# Substitutions in a minibinder against the RNA-binding domain of ribonuclease 3

The target is the double-stranded RNA-binding (DRBM) domain of ribonuclease 3 from Colwellia psychrerythraea.

Target sequence: DPKTRLQEFLQGRKIPLPTYEVIDTTGQSHNQEFTVRCQTSVISEVVIAKGTSRRKAEQEAAQQILALIEK

The starting design is a minibinder of 92 residues: GPPPGAVIARVSRSEFMALIRKIARVLDEEPSDFVDDINNKLWQAAYVGEDPDIVYIQFSKEDFSEKELRKLLELAKEFPEIAEALREVLAQ

This is the structural model for those sequences.
């Protein structure tokens, strides 16, 4: 779970945890797409990610942040 | 400062992570915005002091609803220090 991995990494370094905000929801109940904005002090970029649920969009955002940290 | 009636659970980091991974498994089996909100709040309530192997978790009725505290207690029943702190907050 990339969200758990990211939070564990930041907590261990005493860095504030990321903020996740739903900025858009499109479609209807069985075809919804959530867009989440994630912000954290470890990177200057603001990450935008999408998913079929709020949790999945947050997980995708966390995965992208982990990829940026690991460069 | 901390809210009135806040209770601090002090646990090993491995024990905190075991609870976190249990909640993640529950969410993977049955998605729930309610449980996901609890998970997010749990992370925000937890902090590490000078010893990186110790996690402090601050519970209060200001930060968690009573319904959230009861659900979290159910999830944390095999984690004795966390469960005791949750019972203490719920008893207020």
């Amino acid at each position: 779970d990339p969200k758990t991995r990211l939070q564990e990494f930041l907590q261990g370094r005493k860095i504030p945890l990321p903020t996740y905000e739903v900025i858009d929801t499109t479609g209807q109940s069985h075809n919804q797409e959530f867009t989440v904005r994630c912000q954290t002090s470890v990177i200057s970029e603001v990450v935008i990610a999408k998913g079929t649920s709020r949790r999945k969009a947050e997980q995708e955002a966390a995965q992208q942040i982990l990829a940026l940290i690991e460069k | 400062g901390p809210p009135p009636g806040a209770v601090i659970a002090r646990v090993s980091r491995s024990e905190f992570m075991a609870l976190i991974r249990k909640i993640a498994r529950v969410l993977d089996e049955e998605p729930s915005d309610f449980v996901d909100d609890i998970n997010n709040k749990l992370w925000q309530a937890a902090y590490v002091g000078e010893d990186p192997d110790i996690v402090y978790i601050q519970f209060s009725k200001e930060d968690f609803s009573e319904k959230e505290l009861r659900k979290l207690l159910e999830l944390a029943k095999e984690f004795p220090e966390i469960a005791e702190a949750l019972r203490e907050v719920l008893a207020q």

The site on the target is mostly helical and polar. One stretch presents Lys3, Thr4, Gln7, Glu8, Gln11 and Gly12, and another presents Arg54, Arg55 and Glu58. Loops add Asp1, Lys14 and Leu17. The binder meets this surface mainly with its first two helices and a loop.

Every structure and binding outcome here comes from computation, not experiment. Each trial makes one substitution in the baseline, the best design so far.

## 1. D36R

Asp36, in the binder's second helix, forms salt bridges with target Arg54 and Arg55 while lying close to the like-charged Glu58. Under D36R, the predicted affinity moves sharply downward, and the variant cannot be placed reliably on the target. Arginine could in principle pair with Glu58, but repulsion from the target's arginines probably outweighs that. The starting design remains the baseline.

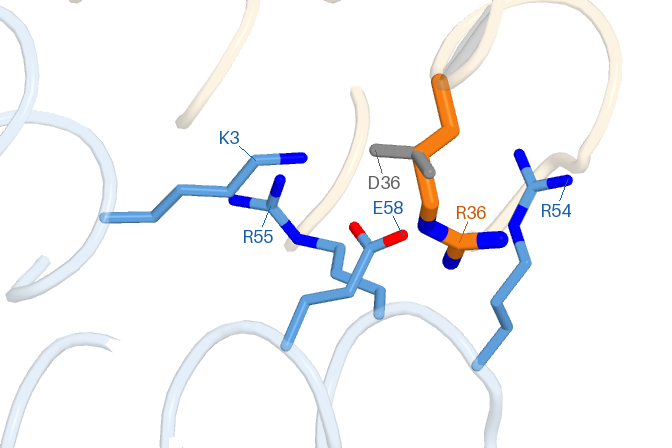
D36R laid onto the earlier design's pose, with the old side chain in gray, the new one in orange, and target Lys3, Arg54, Arg55 and Glu58 in blue. Throughout, dashed lines are the polar contacts of just the one model drawn; the text follows the consensus of the predictions, so the two can differ.

## 2. D28Q

Asp28, in the binder's first helix, forms a salt bridge with target Arg55. The predicted outcome of D28Q for engagement of the target is a large loss, with no dependable binding arrangement. Glutamine is longer and uncharged, and either difference could undo the pairing. Asp28 stays.

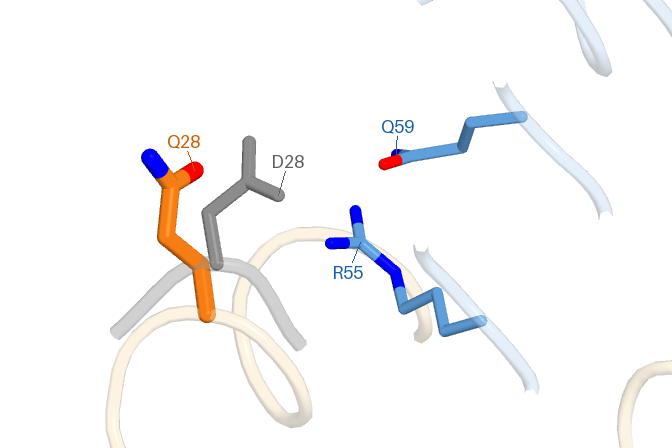
D28Q near target Arg55 and Gln59.

## 3. E81K

Glu81 lies in the binder's fourth helix and has no lasting contact with the target. E81K is expected to weaken the complex. Lys81 makes no steady contact either, so the interface does not explain the result, although the added positive charge may be unwelcome near a partly basic site. Glu81 is retained.

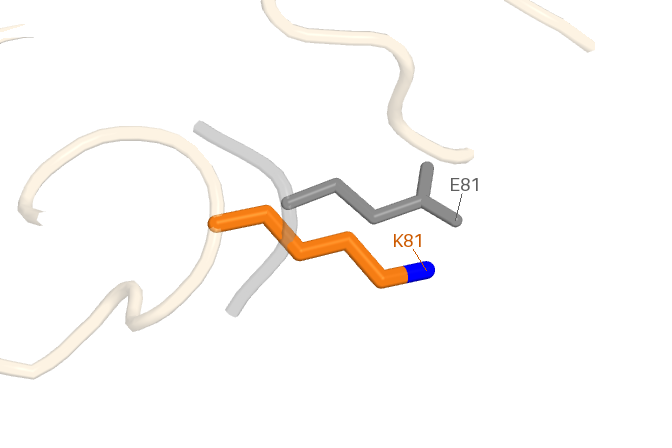
E81K, with no target residue near enough to be drawn.

## 4. W43M

Trp43, in the binder's second helix, lies against target Gln7, Glu8, Gln11 and Leu17. Under W43M, the modelled affinity falls steeply, and the binder's position becomes uncertain. Methionine is also hydrophobic, but its narrow, flexible chain probably cannot cover the surface that a broad, rigid indole does. The baseline keeps Trp43.

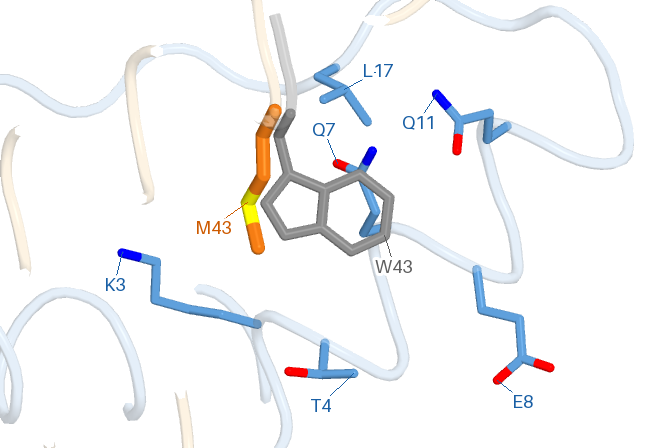
W43M among target Lys3, Thr4, Gln7, Glu8, Gln11 and Leu17.

## 5. I20L

Ile20, in the binder's first helix, only grazes target Thr4. The computed outcome of I20L is a large loss, and no reliable complex emerges. So faint a contact hardly accounts for this. Moving the side chain's branch point may disturb how the helix sits within the binder. The substitution is dropped.

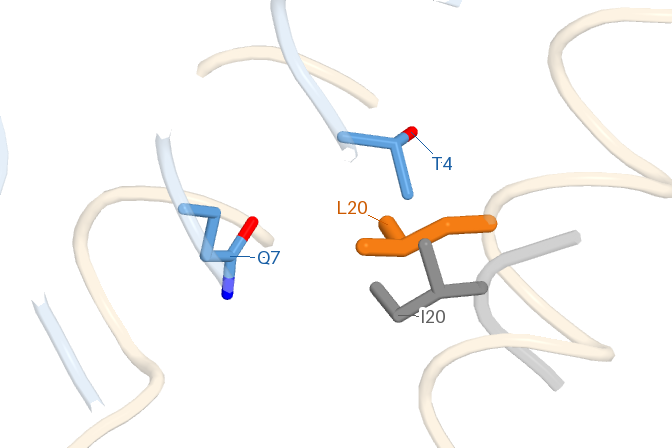
I20L beside target Thr4 and Gln7.

## 6. D36Q

Binder Asp36 pairs with target Arg54 and Arg55 and sits near Glu58. D36Q is expected to weaken the complex greatly, leaving its geometry in doubt. Glutamine removes the repulsion with Glu58, but it also gives up the salt bridges and apparently offers too little in exchange. The baseline is unchanged.

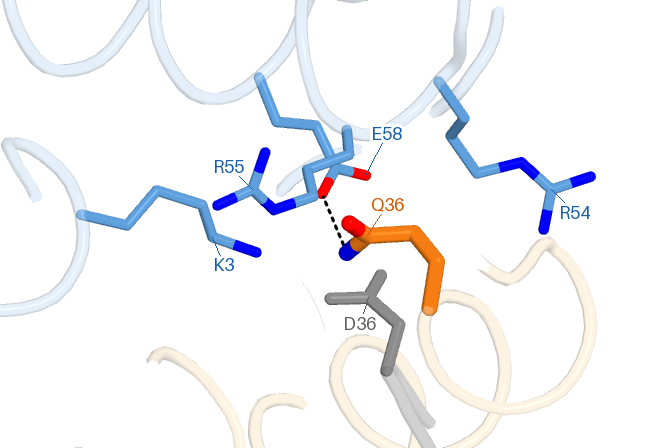
D36Q with target Lys3, Arg54, Arg55 and Glu58.

## 7. L27T

Leu27, in the binder's first helix, rests against target Arg55. Under L27T, the predicted affinity drops far, and the binder finds no well-defined placement. Arginine has a hydrocarbon stem that leucine can cover. Threonine, shorter, more polar and less suited to a helix, probably does this poorly. Leu27 stays.

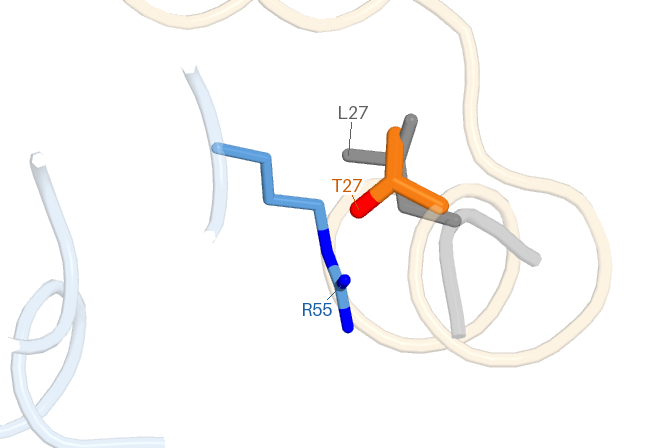
L27T next to target Arg55.

## 8. V55L

Val55, in the binder's second strand, makes marginal contact with target Gln11. The predicted outcome of V55L is a loss. Leu55 meets Gln11 more fully, and binder Val48 gains contact with target Lys14, but binder Arg13 loses its hydrogen bond to the backbone of target Glu8. The extra bulk may shift the binder enough to cost more than it adds. Val55 is kept.

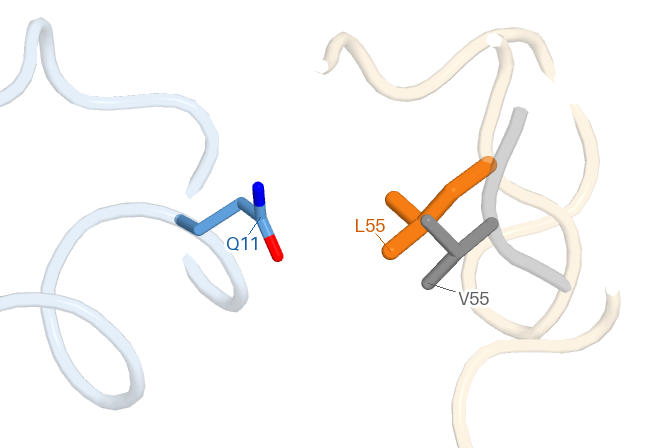
V55L beside target Gln11.

## 9. D36Y

Binder Asp36 is attracted to target Arg54 and Arg55, with the acidic Glu58 close by. D36Y is expected to strengthen the complex greatly. Tyr36 lies against all three residues and hydrogen-bonds to target Lys3 and Glu58, although binder Arg13 loses its hydrogen bond to target Gln11.

Relief of charge repulsion is unlikely to be the whole reason, since glutamine offers that too. More probably, the ring supplies a broad surface for the long target side chains, while the hydroxyl can both donate and accept hydrogen bonds. The D36Y variant becomes the baseline.

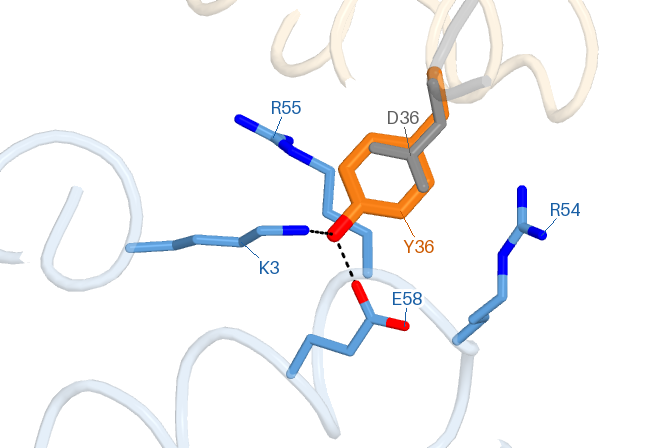
D36Y with target Lys3, Arg54, Arg55 and Glu58.

## 10. L86I

Leu86, in the binder's fourth helix, has no persistent target contact. Under L86I, the computed affinity moves downward. Ile86 likewise makes none, so contacts offer no explanation. A β-branched residue may simply fit this helix less well. Leu86 remains.

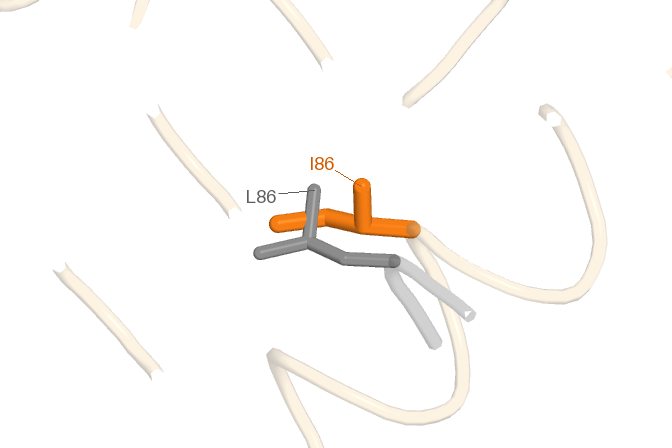
L86I, with no target residue within drawing range.

## 11. D28E

Binder Asp28 still holds its salt bridge with target Arg55. The modelled outcome of D28E is a large loss. Glu28 only brushes Arg55, and the return of the hydrogen bond from binder Arg13 to target Gln11 does not compensate. The charge is preserved, so the extra methylene probably carries the carboxylate out of position. The substitution is not adopted.

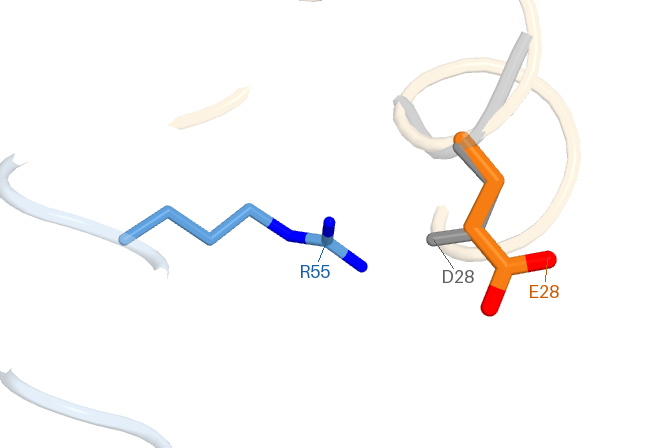
D28E near target Arg55.

## 12. D28S

Here serine replaces binder Asp28, the salt-bridge partner of target Arg55. D28S is expected to weaken the complex severely. Ser28 scarcely reaches Arg55, and the neighboring binder Leu27 loses its contact with that residue too. Taken with glutamine and glutamate, this suggests that the position needs both aspartate's charge and its length, perhaps to hold Arg55 against the leucine. Asp28 stays.

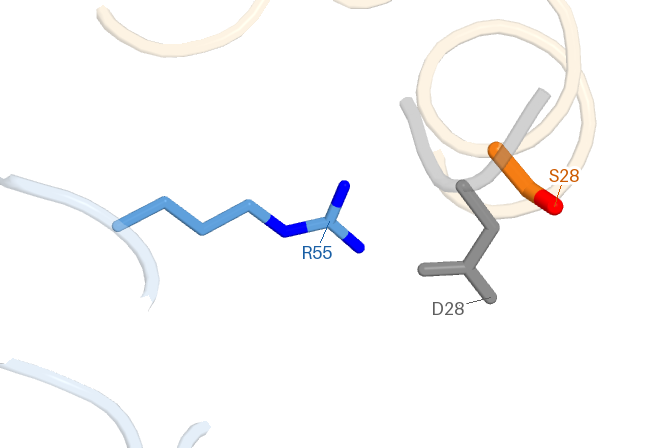
D28S near target Arg55.

## 13. A46P

Ala46, in a binder loop, lightly touches target Gln11. Under A46P, the predicted affinity falls sharply, and the binding arrangement becomes unreliable. Proline restricts the backbone and lacks an amide hydrogen. It may therefore distort the segment between binder Trp43 and the contacting loop residues Val48 and Gly49. Ala46 is retained.

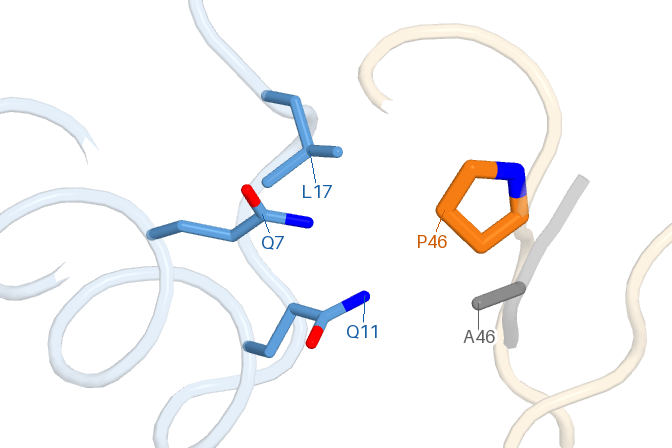
A46P near target Gln7, Gln11 and Leu17.

## 14. M17Y

Met17, in the binder's first helix, lies against target Glu8. The predicted outcome of M17Y is a large loss. Tyr17 keeps that contact and adds a hydrogen bond to target Gln11, but binder Arg13 loses its bond to the Glu8 backbone. The ring, one helical turn from Arg13, plausibly crowds it aside. The baseline keeps Met17.

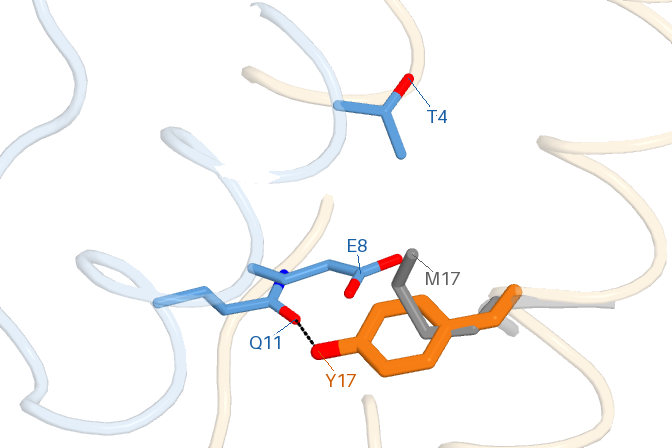
M17Y with target Thr4, Glu8 and Gln11.

## 15. A24D

Ala24, in the binder's first helix, has only slight contact with target Asp1 and Arg55. A24D is expected to strengthen the complex greatly. Asp24 hydrogen-bonds to target Thr4, bonds through its backbone to Arg55, and rests against Asp1. Binder Arg13 also regains its hydrogen bond to target Gln11.

The new carboxylate lies near the like charge of Asp1, but the added bonds and closer fit appear to outweigh that cost. A24D joins D36Y in the baseline.

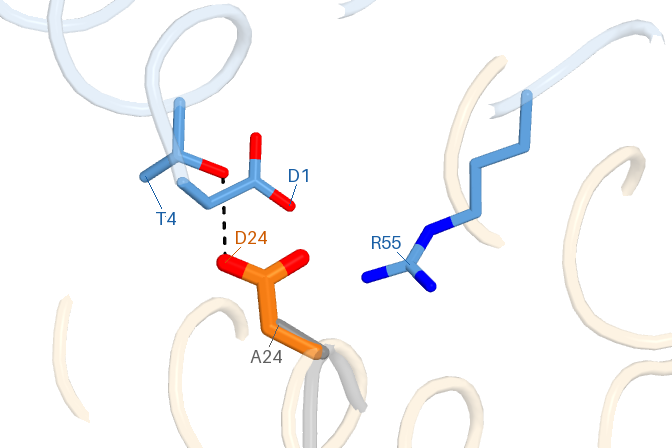
A24D with target Asp1, Thr4 and Arg55.

## 16. Y36R

Binder Tyr36 hydrogen-bonds to target Lys3 and Glu58 and lies against Arg54, Arg55 and Glu58. Under Y36R, the modelled affinity moves far downward, and the variant has no trustworthy placement. The ring is gone and, as in trial 1, a positive charge would face a largely positive patch, which probably explains the result. Tyr36 stays.

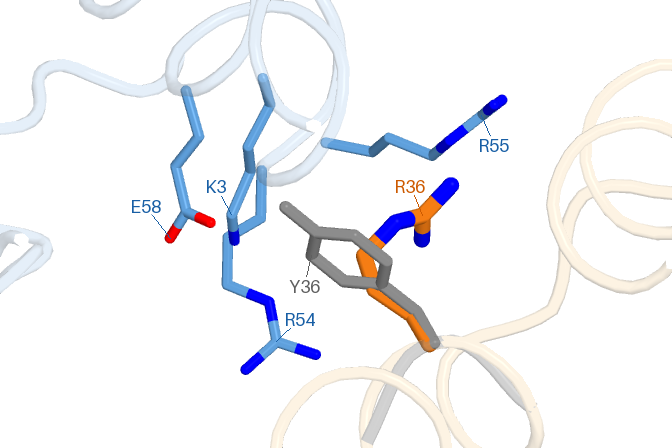
Y36R laid onto the earlier design's pose, with target Lys3, Arg54, Arg55 and Glu58.

## 17. M17Y

Binder Met17, which contacts target Glu8, is again replaced by tyrosine, now with Asp24 present. The computed outcome of M17Y is a loss, milder than in trial 14. Tyr17 again touches Glu8 and hydrogen-bonds to target Gln11, while binder Arg13 loses its bonds to both. The tyrosine seems to compete with Arg13 for the same part of the target. Met17 is kept.

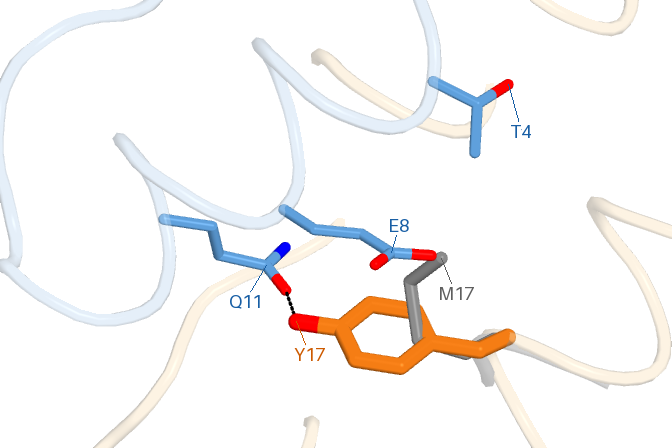
M17Y in the design carrying Asp24, with target Thr4, Glu8 and Gln11.

## The resulting design

The best design carries A24D and D36Y. Its predicted binding is far better than that of the starting design, and its interface is modelled with confidence.

Final sequence: GPPPGAVIARVSRSEFMALIRKIDRVLDEEPSDFVYDINNKLWQAAYVGEDPDIVYIQFSKEDFSEKELRKLLELAKEFPEIAEALREVLAQ

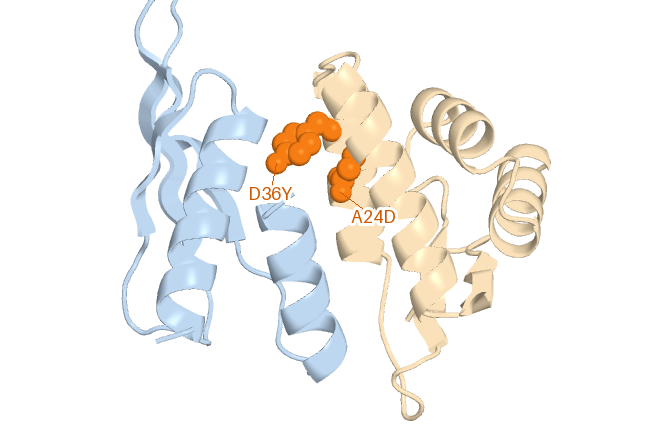
The whole final complex, with the target in pale blue, the binder in pale orange, and the side chains that differ from the start as orange spheres.

## What this target wants from a binder

The predictions favor surrounding target Arg55 with complementary binder residues: a short acid at position 28 for the salt bridge, leucine at 27 for nonpolar contact, and aspartate at 24, which also bonds to target Thr4. At binder position 36, facing the mixed charges of target Lys3, Arg54, Arg55 and Glu58, they favor tyrosine, with its ring and hydroxyl, over aspartate, glutamine or arginine.

Along target Gln7, Gln11 and Leu17, they favor the broad aromatic surface of binder Trp43. At binder position 17 they prefer flexible methionine, which leaves Arg13 free to bond with target Gln11 and the Glu8 backbone. Binder Asp37, Asn40, Val48 and Gly49 complete the modelled interface, meeting target Arg54, Lys3, Gln11 and Lys14 respectively, though no trial tests them.

The predictions disfavor, in the binder, a positive charge at 36, a longer or neutral side chain at 28, smaller residues at 27 and 43, proline at 46, and added bulk at 17 or 55, where new contacts come at the expense of Arg13. They also favor keeping Ile20, Glu81 and Leu86, even though these binder residues make little or no contact with the target.